# Editing a minibinder against a ferritin/DPS domain protein

The target is a ferritin/DPS domain-containing protein from Planctomycetota, and the sequence used here may be just one domain of it. The binding site combines helical surface with two loop regions.

Target sequence: MDAGSVKIVQQLIAMGSGSLLQYVSESSPYSADPAQAAIQRLLAIAHEERDEVARLTRLMQKMRERPPKIGSYPSHFTTMNFVTLDYLVPKLITEHEKEVAQISVALSQLDDEDAQKTVQTYLDMKRRHLEVLKDLVSSKPPAAAA

The binder is a 76-residue minibinder built from helices and strands.

Starting sequence: SGKLYKKGEKLYLRIKKDPRVVRVLALVLPDSVVINVRALSPKSAKEIAEEVRKENPKLKLKIEIKGDFATIIVRN

The predicted pose of the binder on its target:
């Protein structure tokens, strides 16, 4: 795997480790309380994201490359600490749309078959998560079509 | 309601500044505010929850403790 591909995979690991989804998941334990049903859906996809980041990390180890150092979350994420669910979920959707675009570009730039396969799985997961998030918003009836 | 929002905000700000708190997320729902707190330890989670209840005897609070986590649900 060339130096450019190593940098790309390192950037994806950092992205997934420091995402808004990971940020909001860190304070929220499992709960069966119906008031937390939407939060529990977010926790489920946050766990899947963490698992896929681990697969990217194992790819780096297999290639004898070091994973990136993971920094602090962006400071502006603290603006999400006290919000309505109707505000938070659209922000997560926007972030996931950006991530899907970035992963798609990254995938097109890789020339290693194992890296391509691993990053494709990560992309497919982010697309599924985007649909989960859109479902959370669309549980309200849509406005009548014109 | 506006009163529920202000009650939730007051608790959030009290919890956010507490040095025993690692992270707090508060989500405002139609009939409640759910405040999820990760504390430094299970003892800290219990202490925060007990203090919040004692400090707010007139609020309708549901509190769950799981390890380092305290969930505080404020209702009208």
């Amino acid at each position: 795997m060339d130096a450019g591909s190593v940098k790309i995979v390192q950037q994806l690991i950092a992205m997934g480790s420091g995402s808004l989804l990971q940020y909001v998941s860190e304070s929220s334990p499992y709960s069966a309380d119906p008031a937390q049903a939407a939060i529990q859906r977010l926790l489920a996809i946050a766990h899947e994201e963490r698992d896929e980041v681990a697969r990217l990390t194992r790819l780096m180890q297999k290639m004898r490359e070091r994973p990136p150092k993971i920094g602090s979350y962006p400071s502006h994420f603290t603006t999400m600490n006290f919000v309505t669910l109707d505000y938070l979920v659209p922000k997560l959707i926007t972030e996931h749309e950006k991530e899907v675009a970035q992963i798609s570009v990254a995938l097109s730039q890789l020339d290693d078959e194992d890296a391509q396969k691993t990053v494709q799985t990560y992309l497919d997961m982010k697309r599924r998560h985007l649909e989960v998030l859109k479902d959370l918003v669309s549980s309200k009836p849509p406005a009548a079509a014109a | 309601s506006g009163k529920l929002y202000k009650k939730g905000e007051k608790l959030y700000l009290r919890i956010k500044k507490d040095p025993r708190v690692v992270r707090v997320l508060a989500l405002v729902l139609p009939d409640s505010v759910v405040i999820n707190v990760r504390a430094l330890s299970p003892k800290s989670a219990k202490e925060i929850a007990e203090e919040v209840r004692k400090e707010n005897p007139k609020l309708k609070l549901k509190i769950e403790i799981k390890g380092d986590f305290a969930t505080i649900i404020v209702r009208n």

At the start, the binder's first strand forms backbone hydrogen bonds with target Asn81 and Val83, and its first helix rests against target Phe82. Its other strands face the target's Ser27 to Gln36 loop.

Nothing here is measured: both the structures and the effects on binding are computed predictions. Each trial applies a few edits to the working design, meaning the best one so far, and is compared with it.

1. If we make Tyr5Ser, Arg38Gly and Phe69Leu, do we lose affinity? Yes, predicted affinity falls. In the starting design, Tyr5 on the first helix lies against target Phe82, Phe69 on the fourth strand covers target Ser27 and Pro29, and Arg38 grazes target Glu26 and Ser27. The variant cannot be placed reliably on the target. Trimming three large side chains may remove too much support, and we keep the starting design.

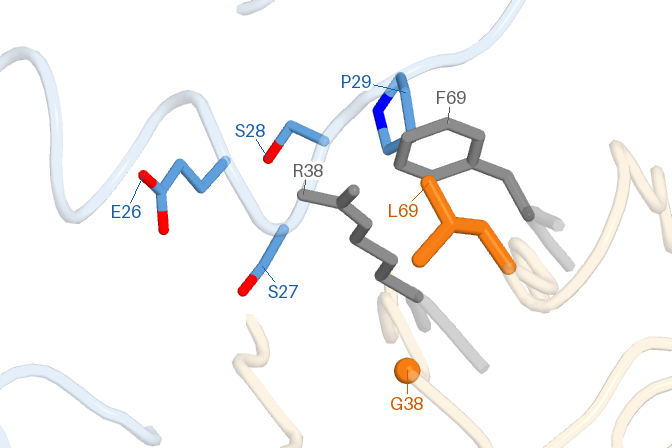
Binder edits Phe69Leu and Arg38Gly near target Glu26 to Pro29, with old side chains gray, new ones orange and target residues blue. Each close-up shows one of several predicted models, with close polar atoms joined by dashes; the discussion ignores those that don't recur across predictions.

2. What's the likely effect of Lys62Asp, Lys66Arg and Phe69Val? Likely no real change in predicted binding. On the third strand, Asp62 gives up a salt bridge to target Asp33, and Arg66 loses a hydrogen bond to the backbone of target Tyr30. Val69 only brushes target Ser27. Either these contacts are dispensable or new ones along the first strand compensate. The working design stays.

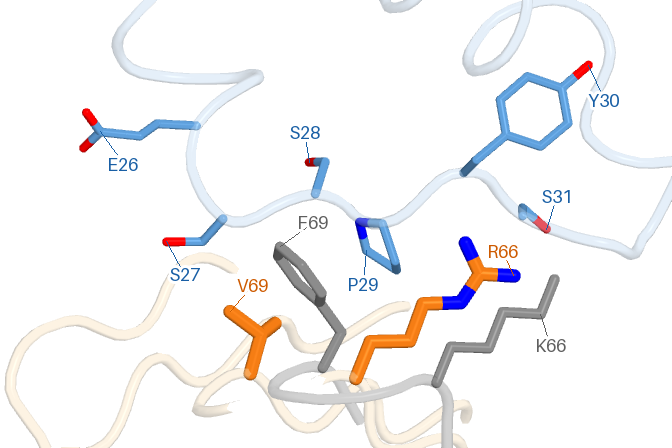
Phe69Val and Lys66Arg beside target Glu26 to Ser31.

3. Good or bad for binding: Asn36Tyr with Glu64Asp? Bad, the prediction says. Asn36 on the second strand hydrogen-bonds to target Ser28 and Gln36, whereas tyrosine merely leans on target Ser27 and Ser28. Asp64, a carbon shorter than glutamate, loses the hydrogen bond to target Ser31. This polar loop may need well-placed partners more than bulk. Neither edit is kept.

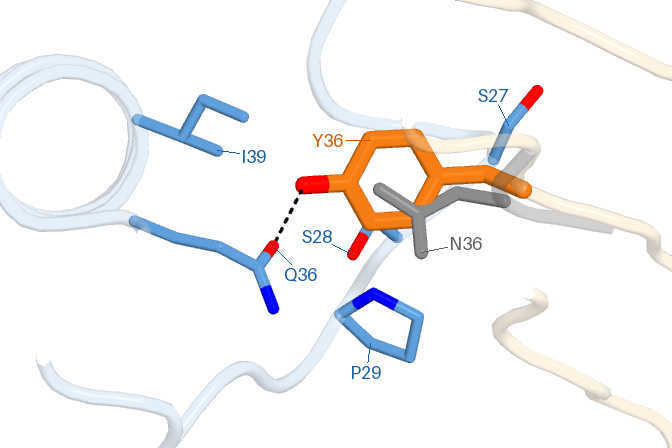
Asn36Tyr with target Ser27, Ser28 and Gln36.

4. With Tyr12Trp and Arg23Gln, would the binder hold the target more firmly? No, it is predicted to hold less firmly. Trp12 preserves the first helix's packing against target Asn81 and Phe82 and adds a hydrogen bond to the former's backbone. On the first strand, however, Gln23 loses arginine's salt bridge to target Glu26 and hydrogen bond to target Tyr23. That seems the likelier cost, and both edits are dropped.

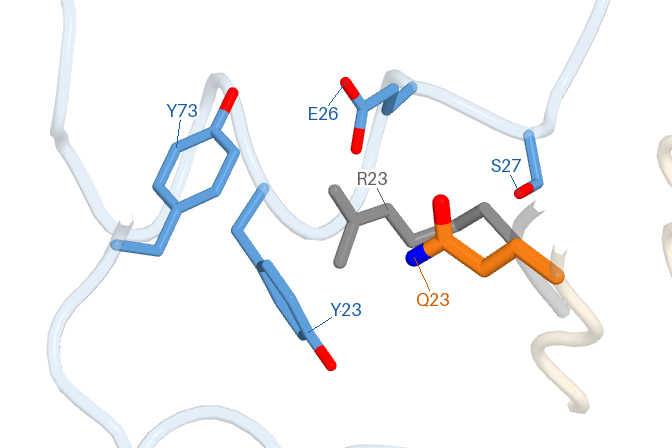
Arg23Gln with target Tyr23, Glu26 and Ser27.

5. What's the verdict on Lys7Arg, Glu9Arg and Leu25Phe? Very favourable: predicted binding improves greatly. Leu25 on the first strand touches target Val24 and Asn81, and phenylalanine keeps both while reaching target Met80 and Val83. Arg9 lies against target Phe82 as glutamate did, and position 7 makes no lasting contact. The larger ring plausibly fills a mostly hydrophobic patch better, though this trial cannot separate the edits. All three enter the working design.

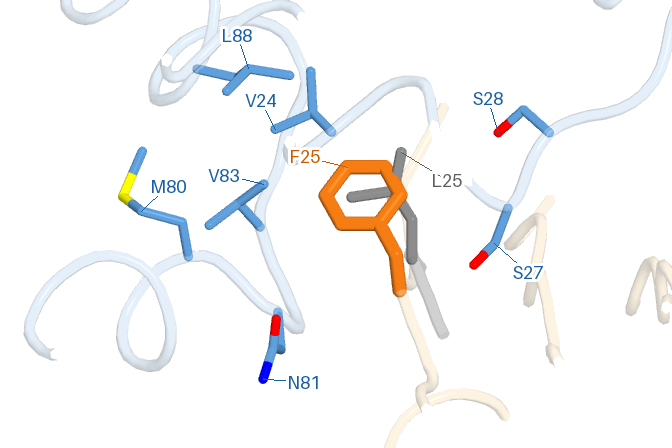
Leu25Phe among target Val24, Met80, Asn81 and Val83.

6. If a variant with Arg9Ile, Arg23Leu and Ile73Leu were made, would it lose grip on the target? Yes, its predicted grip would loosen sharply. Beforehand, Arg9 meets target Phe82, Arg23 pairs with target Glu26, and Ile73 on the fourth strand skims target Gln36. Afterwards there is no trustworthy bound arrangement to inspect. Leucine cannot replace the salt bridge, which makes position 23 a suspect again. We discard the edits.

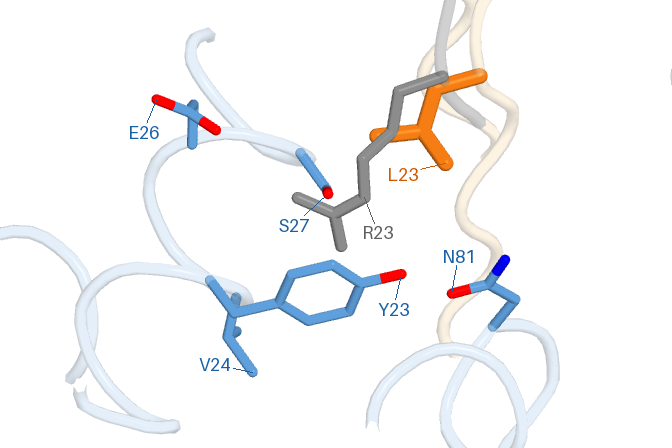
Arg23Leu near target Tyr23, Val24 and Glu26.

7. If we make Tyr12Phe and Val33Ile, do we lose affinity? Yes, computed affinity drops. Phe12 touches target Asn81 and Phe82 just as tyrosine does, and Ile33 on the second strand turns a glancing contact with target Phe82 into real packing. The contacts don't explain the loss, and the working design is unchanged.

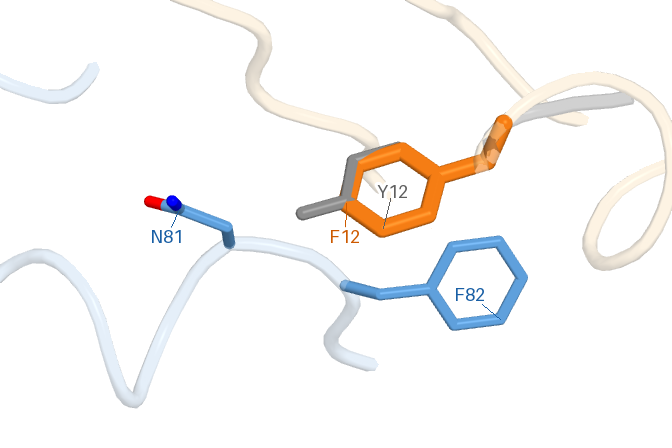
Tyr12Phe against target Asn81 and Phe82.

8. What's the likely effect of Ser44Lys and Glu50Lys? A predicted gain in binding. Both positions sit on the second helix, and neither has a lasting contact with the target before or after, so direct contacts offer no explanation. Added positive charge might suit the acidic residues at the site, or the helix might become more stable, but these are guesses. Both edits join the working design.

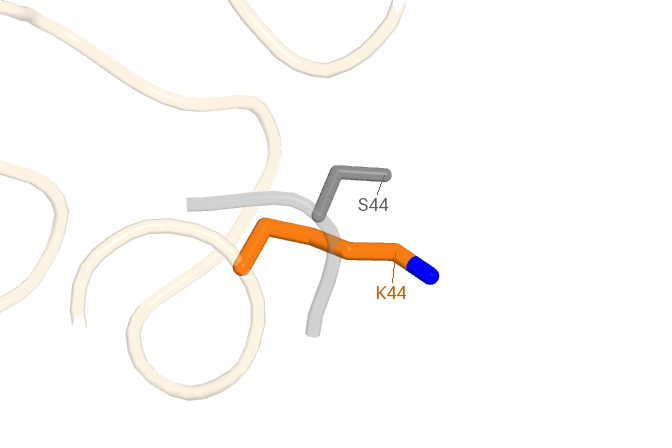
Ser44Lys on the binder, with no target residue near enough to draw.

9. Good or bad for binding: Leu27Phe, Val28Ile and Glu64Val? Bad, as modelled. Leu27 on the first strand nestles among target Ile39, Val83, Thr84 and Leu85, and phenylalanine trades target Val83 and Thr84 for Val24 and Leu88. Ile28 reproduces valine's contacts, while Val64 cannot hydrogen-bond to target Ser31. Either the altered packing or the missing bond could be responsible. None of the edits is kept.

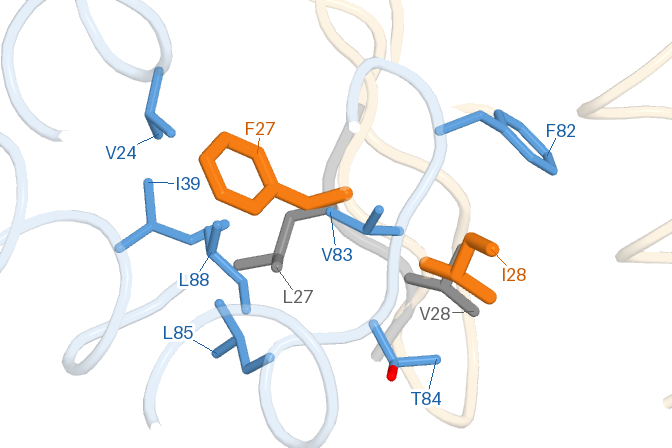
Leu27Phe and Val28Ile with target Ile39, Phe82 to Leu85, and Leu88.

10. Given Tyr12Gln and Ser32Tyr, would the binder hold on more firmly? No, far less firmly in the prediction. Gln12 hydrogen-bonds to target Asn81 and still touches target Phe82, but offers it no aromatic ring. Tyr32 on the second strand loses serine's faint contact with target Ala35. The whole binder also shifts, so the damage may extend beyond either side chain. We leave both edits behind.

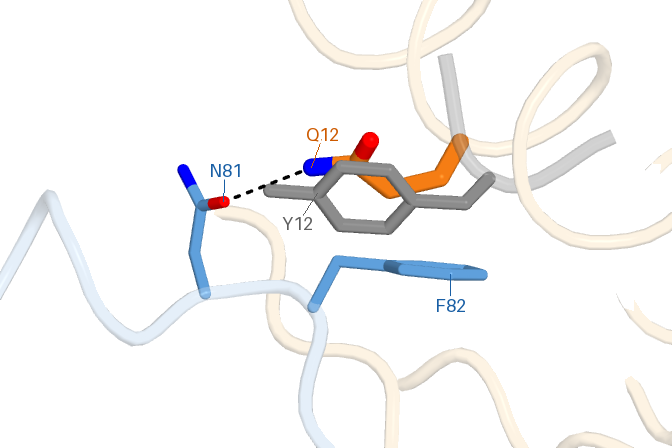
Tyr12Gln beside target Asn81 and Phe82.

11. What's the verdict on Phe69Leu and Arg75Asn? Unfavourable, with much weaker predicted binding. Leu69 only grazes the target loop where phenylalanine covered Ser27 and Pro29. Arg75, in a binder loop, forms a salt bridge with target Asp33 that neutral asparagine cannot make. Since valine at 69 is tolerated in trial 2, the lost charge pair may matter more, though the two trials start from different designs. The working design stands.

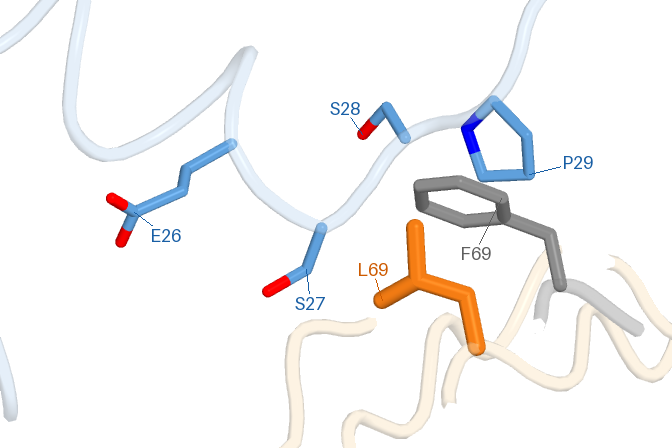
Phe69Leu next to target Glu26 to Pro29.

12. If a variant with Glu64Gln, Lys66Glu and Phe69Ser were made, would it lose grip? Yes, its modelled grip would be far looser. The hydrogen bonds to target Ser31 and the backbone of target Tyr30 disappear, along with the ring's packing against target Ser27 and Pro29. Trial 2 gives up similar contacts at 66 and 69 but retains Glu64, so releasing all three may be too much. The edits are dropped.

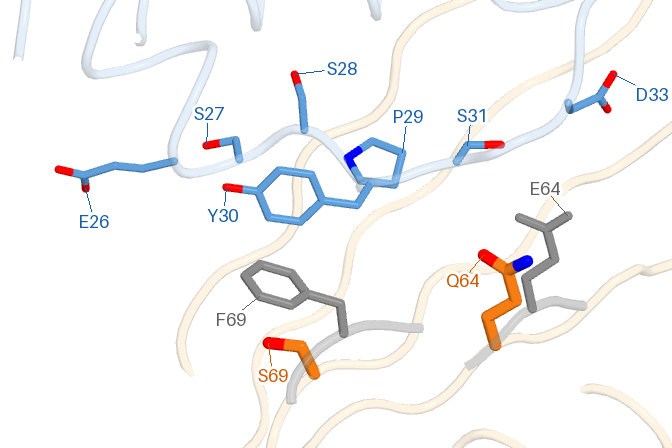
Phe69Ser and Glu64Gln along target Glu26 to Ser31 and Asp33.

13. If we make Arg9Tyr, Arg23Asp and Val34Ile, do we lose affinity? Yes, predicted affinity falls steeply. Tyr9 still rests on target Phe82. Asp23 loses the salt bridge and brings a negative charge near target Glu26, which probably repels it. On the second strand, Val34 fits against target Ala35, Gln36 and Ile39, whereas isoleucine only skims the last of these. Nothing carries forward.

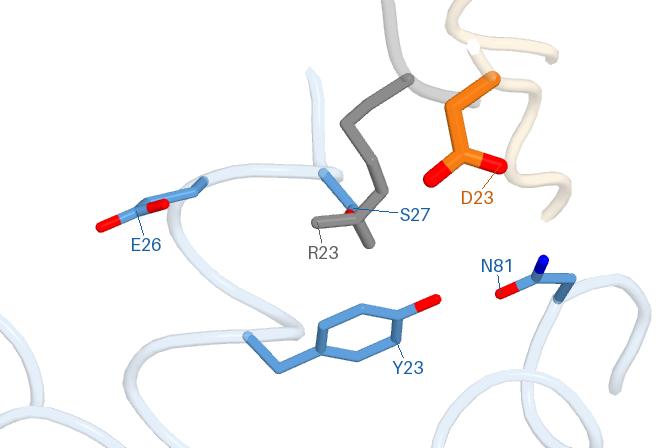
Arg23Asp with target Tyr23, Glu26, Ser27 and Asn81.

14. What's the likely effect of Leu27Phe and Phe69Arg? An expected loss in binding. Arg69 keeps the packing against target Ser27 and Pro29 and adds a hydrogen bond to the backbone of target Glu26. Phe27 again reaches target Leu88 at the expense of target Val83 and Thr84. The echo of trial 9 suggests that leucine fits here better than a rigid ring, although neither trial isolates it. We keep neither edit.

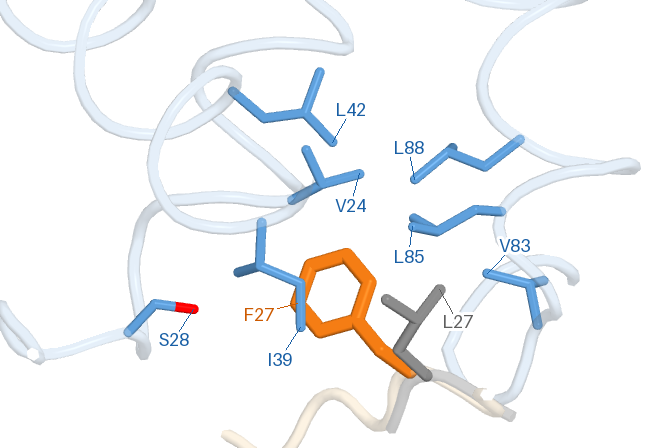
Leu27Phe among target Ile39, Val83, Leu85 and Leu88.

15. Good or bad for binding: Val28Ile, Ser32Asp and Phe69His? Very bad, by the prediction. Ile28 retains the backbone pairing with target Val83 and the packing around it, while Asp32 makes no lasting contact. His69 exchanges packing against target Ser27 and Pro29 for a hydrogen bond to the backbone of target Glu26. The unedited Phe25 also loses target Ile39 and Leu88, so some of the cost may be indirect. All three edits are set aside.

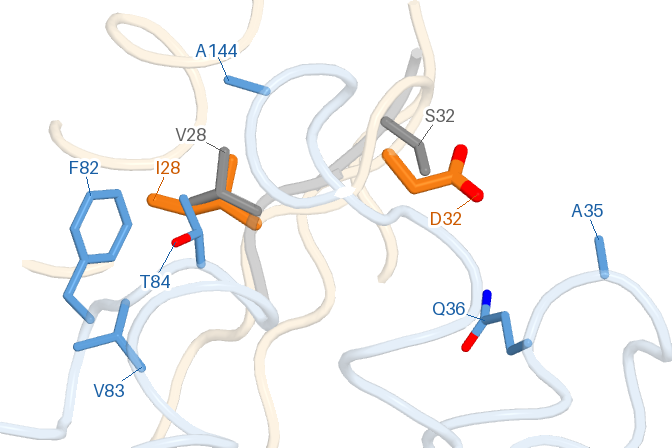
Val28Ile and Ser32Asp with target Ala35, Gln36 and Phe82 to Thr84.

16. With Phe25Tyr and Phe69His, would the binder hold the target more firmly? No, the computed hold is far weaker. In the working design, Phe25 touches target Val24, Ile39, Asn81, Val83 and Leu88. Tyrosine keeps only target Val24 and Asn81, perhaps because its hydroxyl is costly to bury among hydrophobic side chains. His69 bonds to the backbone of target Ser27 but leaves target Pro29, and may share the blame. Both phenylalanines stay.

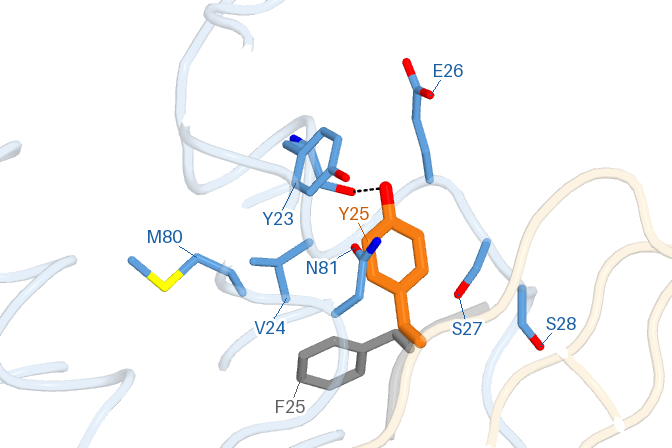
Phe25Tyr near target Val24, Met80 and Asn81.

17. What's the verdict on Leu27Ala, Val34Leu and Thr71Gly? Strongly unfavourable for predicted binding. Ala27 scarcely reaches target Ile39 and Val83, probably leaving a gap where leucine sat. Leu34 retains target Gln36 and Ile39 but loses target Ala35. Gly71 removes a hydrogen bond to target Gln36, and its flexibility may also loosen the fourth strand. The working design is unchanged.

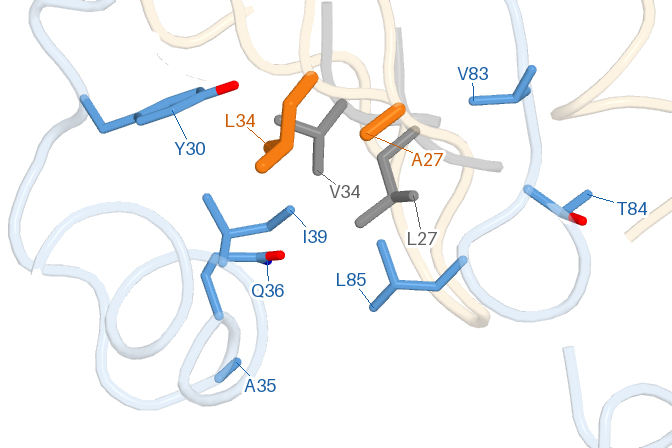
Val34Leu and Leu27Ala with target Ala35, Gln36, Ile39 and Val83.

18. If the binder carried Val24Leu, Phe25Leu and Val34Thr, would it lose grip? Yes, its grip is expected to loosen. Binder position 24 hardly meets the target either way. Leu25 lies against target Tyr23 and Ser27, away from the hydrophobic patch the ring occupied, which supports our reading of trial 5. Thr34 gains a hydrogen bond to target Gln36 but loses contact with target Ala35. These edits are not kept.

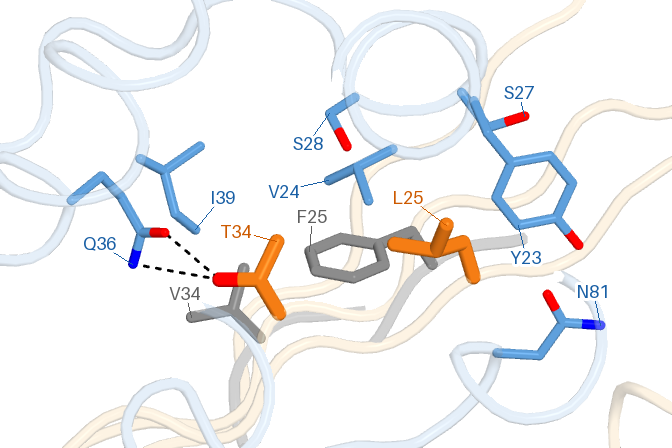
Phe25Leu and Val34Thr with target Tyr23, Val24, Ser27, Gln36 and Ile39.

19. If we make Arg23Met and Phe69Arg, do we lose affinity? Yes, predicted affinity falls a long way. Methionine still lies against target Tyr23 but has no charge to offer target Glu26. Arg69 bonds to that glutamate's backbone, this time without packing against target Ser27 and Pro29. A long side chain alone seems insufficient at position 23, though both edits may contribute. Neither is adopted.

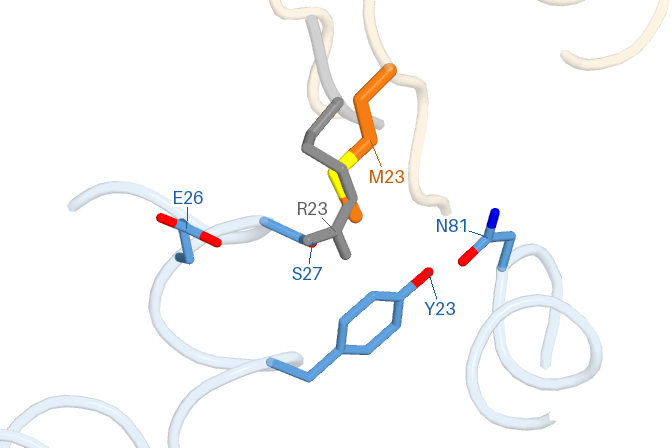
Arg23Met beside target Tyr23, Glu26 and Ser27.

The best design overall comes from trial 8. It carries Lys7Arg, Glu9Arg, Leu25Phe, Ser44Lys and Glu50Lys. It is predicted to bind far better than the starting design, and its interface is modelled with confidence.

Final sequence: SGKLYKRGRKLYLRIKKDPRVVRVFALVLPDSVVINVRALSPKKAKEIAKEVRKENPKLKLKIEIKGDFATIIVRN

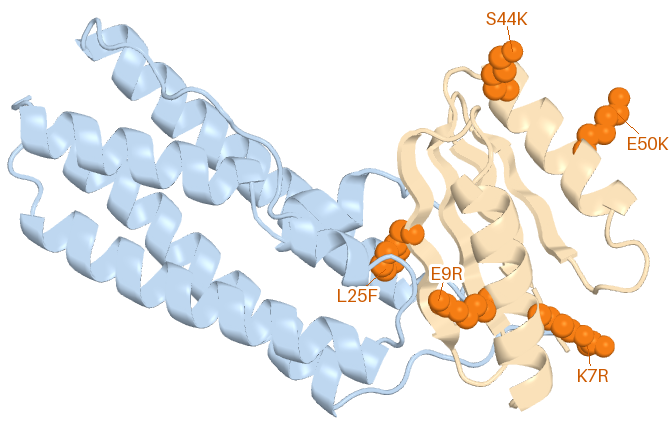
The final complex, with the target pale blue, the binder pale orange and side chains that differ from the start as orange spheres.

So what does this target want from a binder? The predictions favour a first strand that pairs, through Ala26 and Val28, with the backbone of target Asn81 and Val83. That strand does best with phenylalanine at 25 and leucine at 27, which together cover the hydrophobic patch of target Val24, Ile39, Val83, Leu85 and Leu88. A compact valine at 34 sits alongside them, while Tyr5, Arg9 and Tyr12 gather around target Phe82.

Around this core, the predictions favour polar partners: Arg23 for target Glu26, Arg75 for target Asp33, Glu64 for target Ser31, and Asn36 and Thr71 for target Gln36. They also favour the pair of lysines on the second helix, for reasons the contacts don't reveal. Phe69 covers target Ser27 and Pro29, although one variant manages about as well without that ring or the Lys62 salt bridge.

The predictions argue against removing the positive charge at 23, putting leucine or tyrosine at 25, putting alanine or phenylalanine at 27, replacing Tyr12, or stripping the hydrogen bonds made by Asn36 and Glu64. Because every trial changes several residues together, each of these preferences is an inference from combined edits.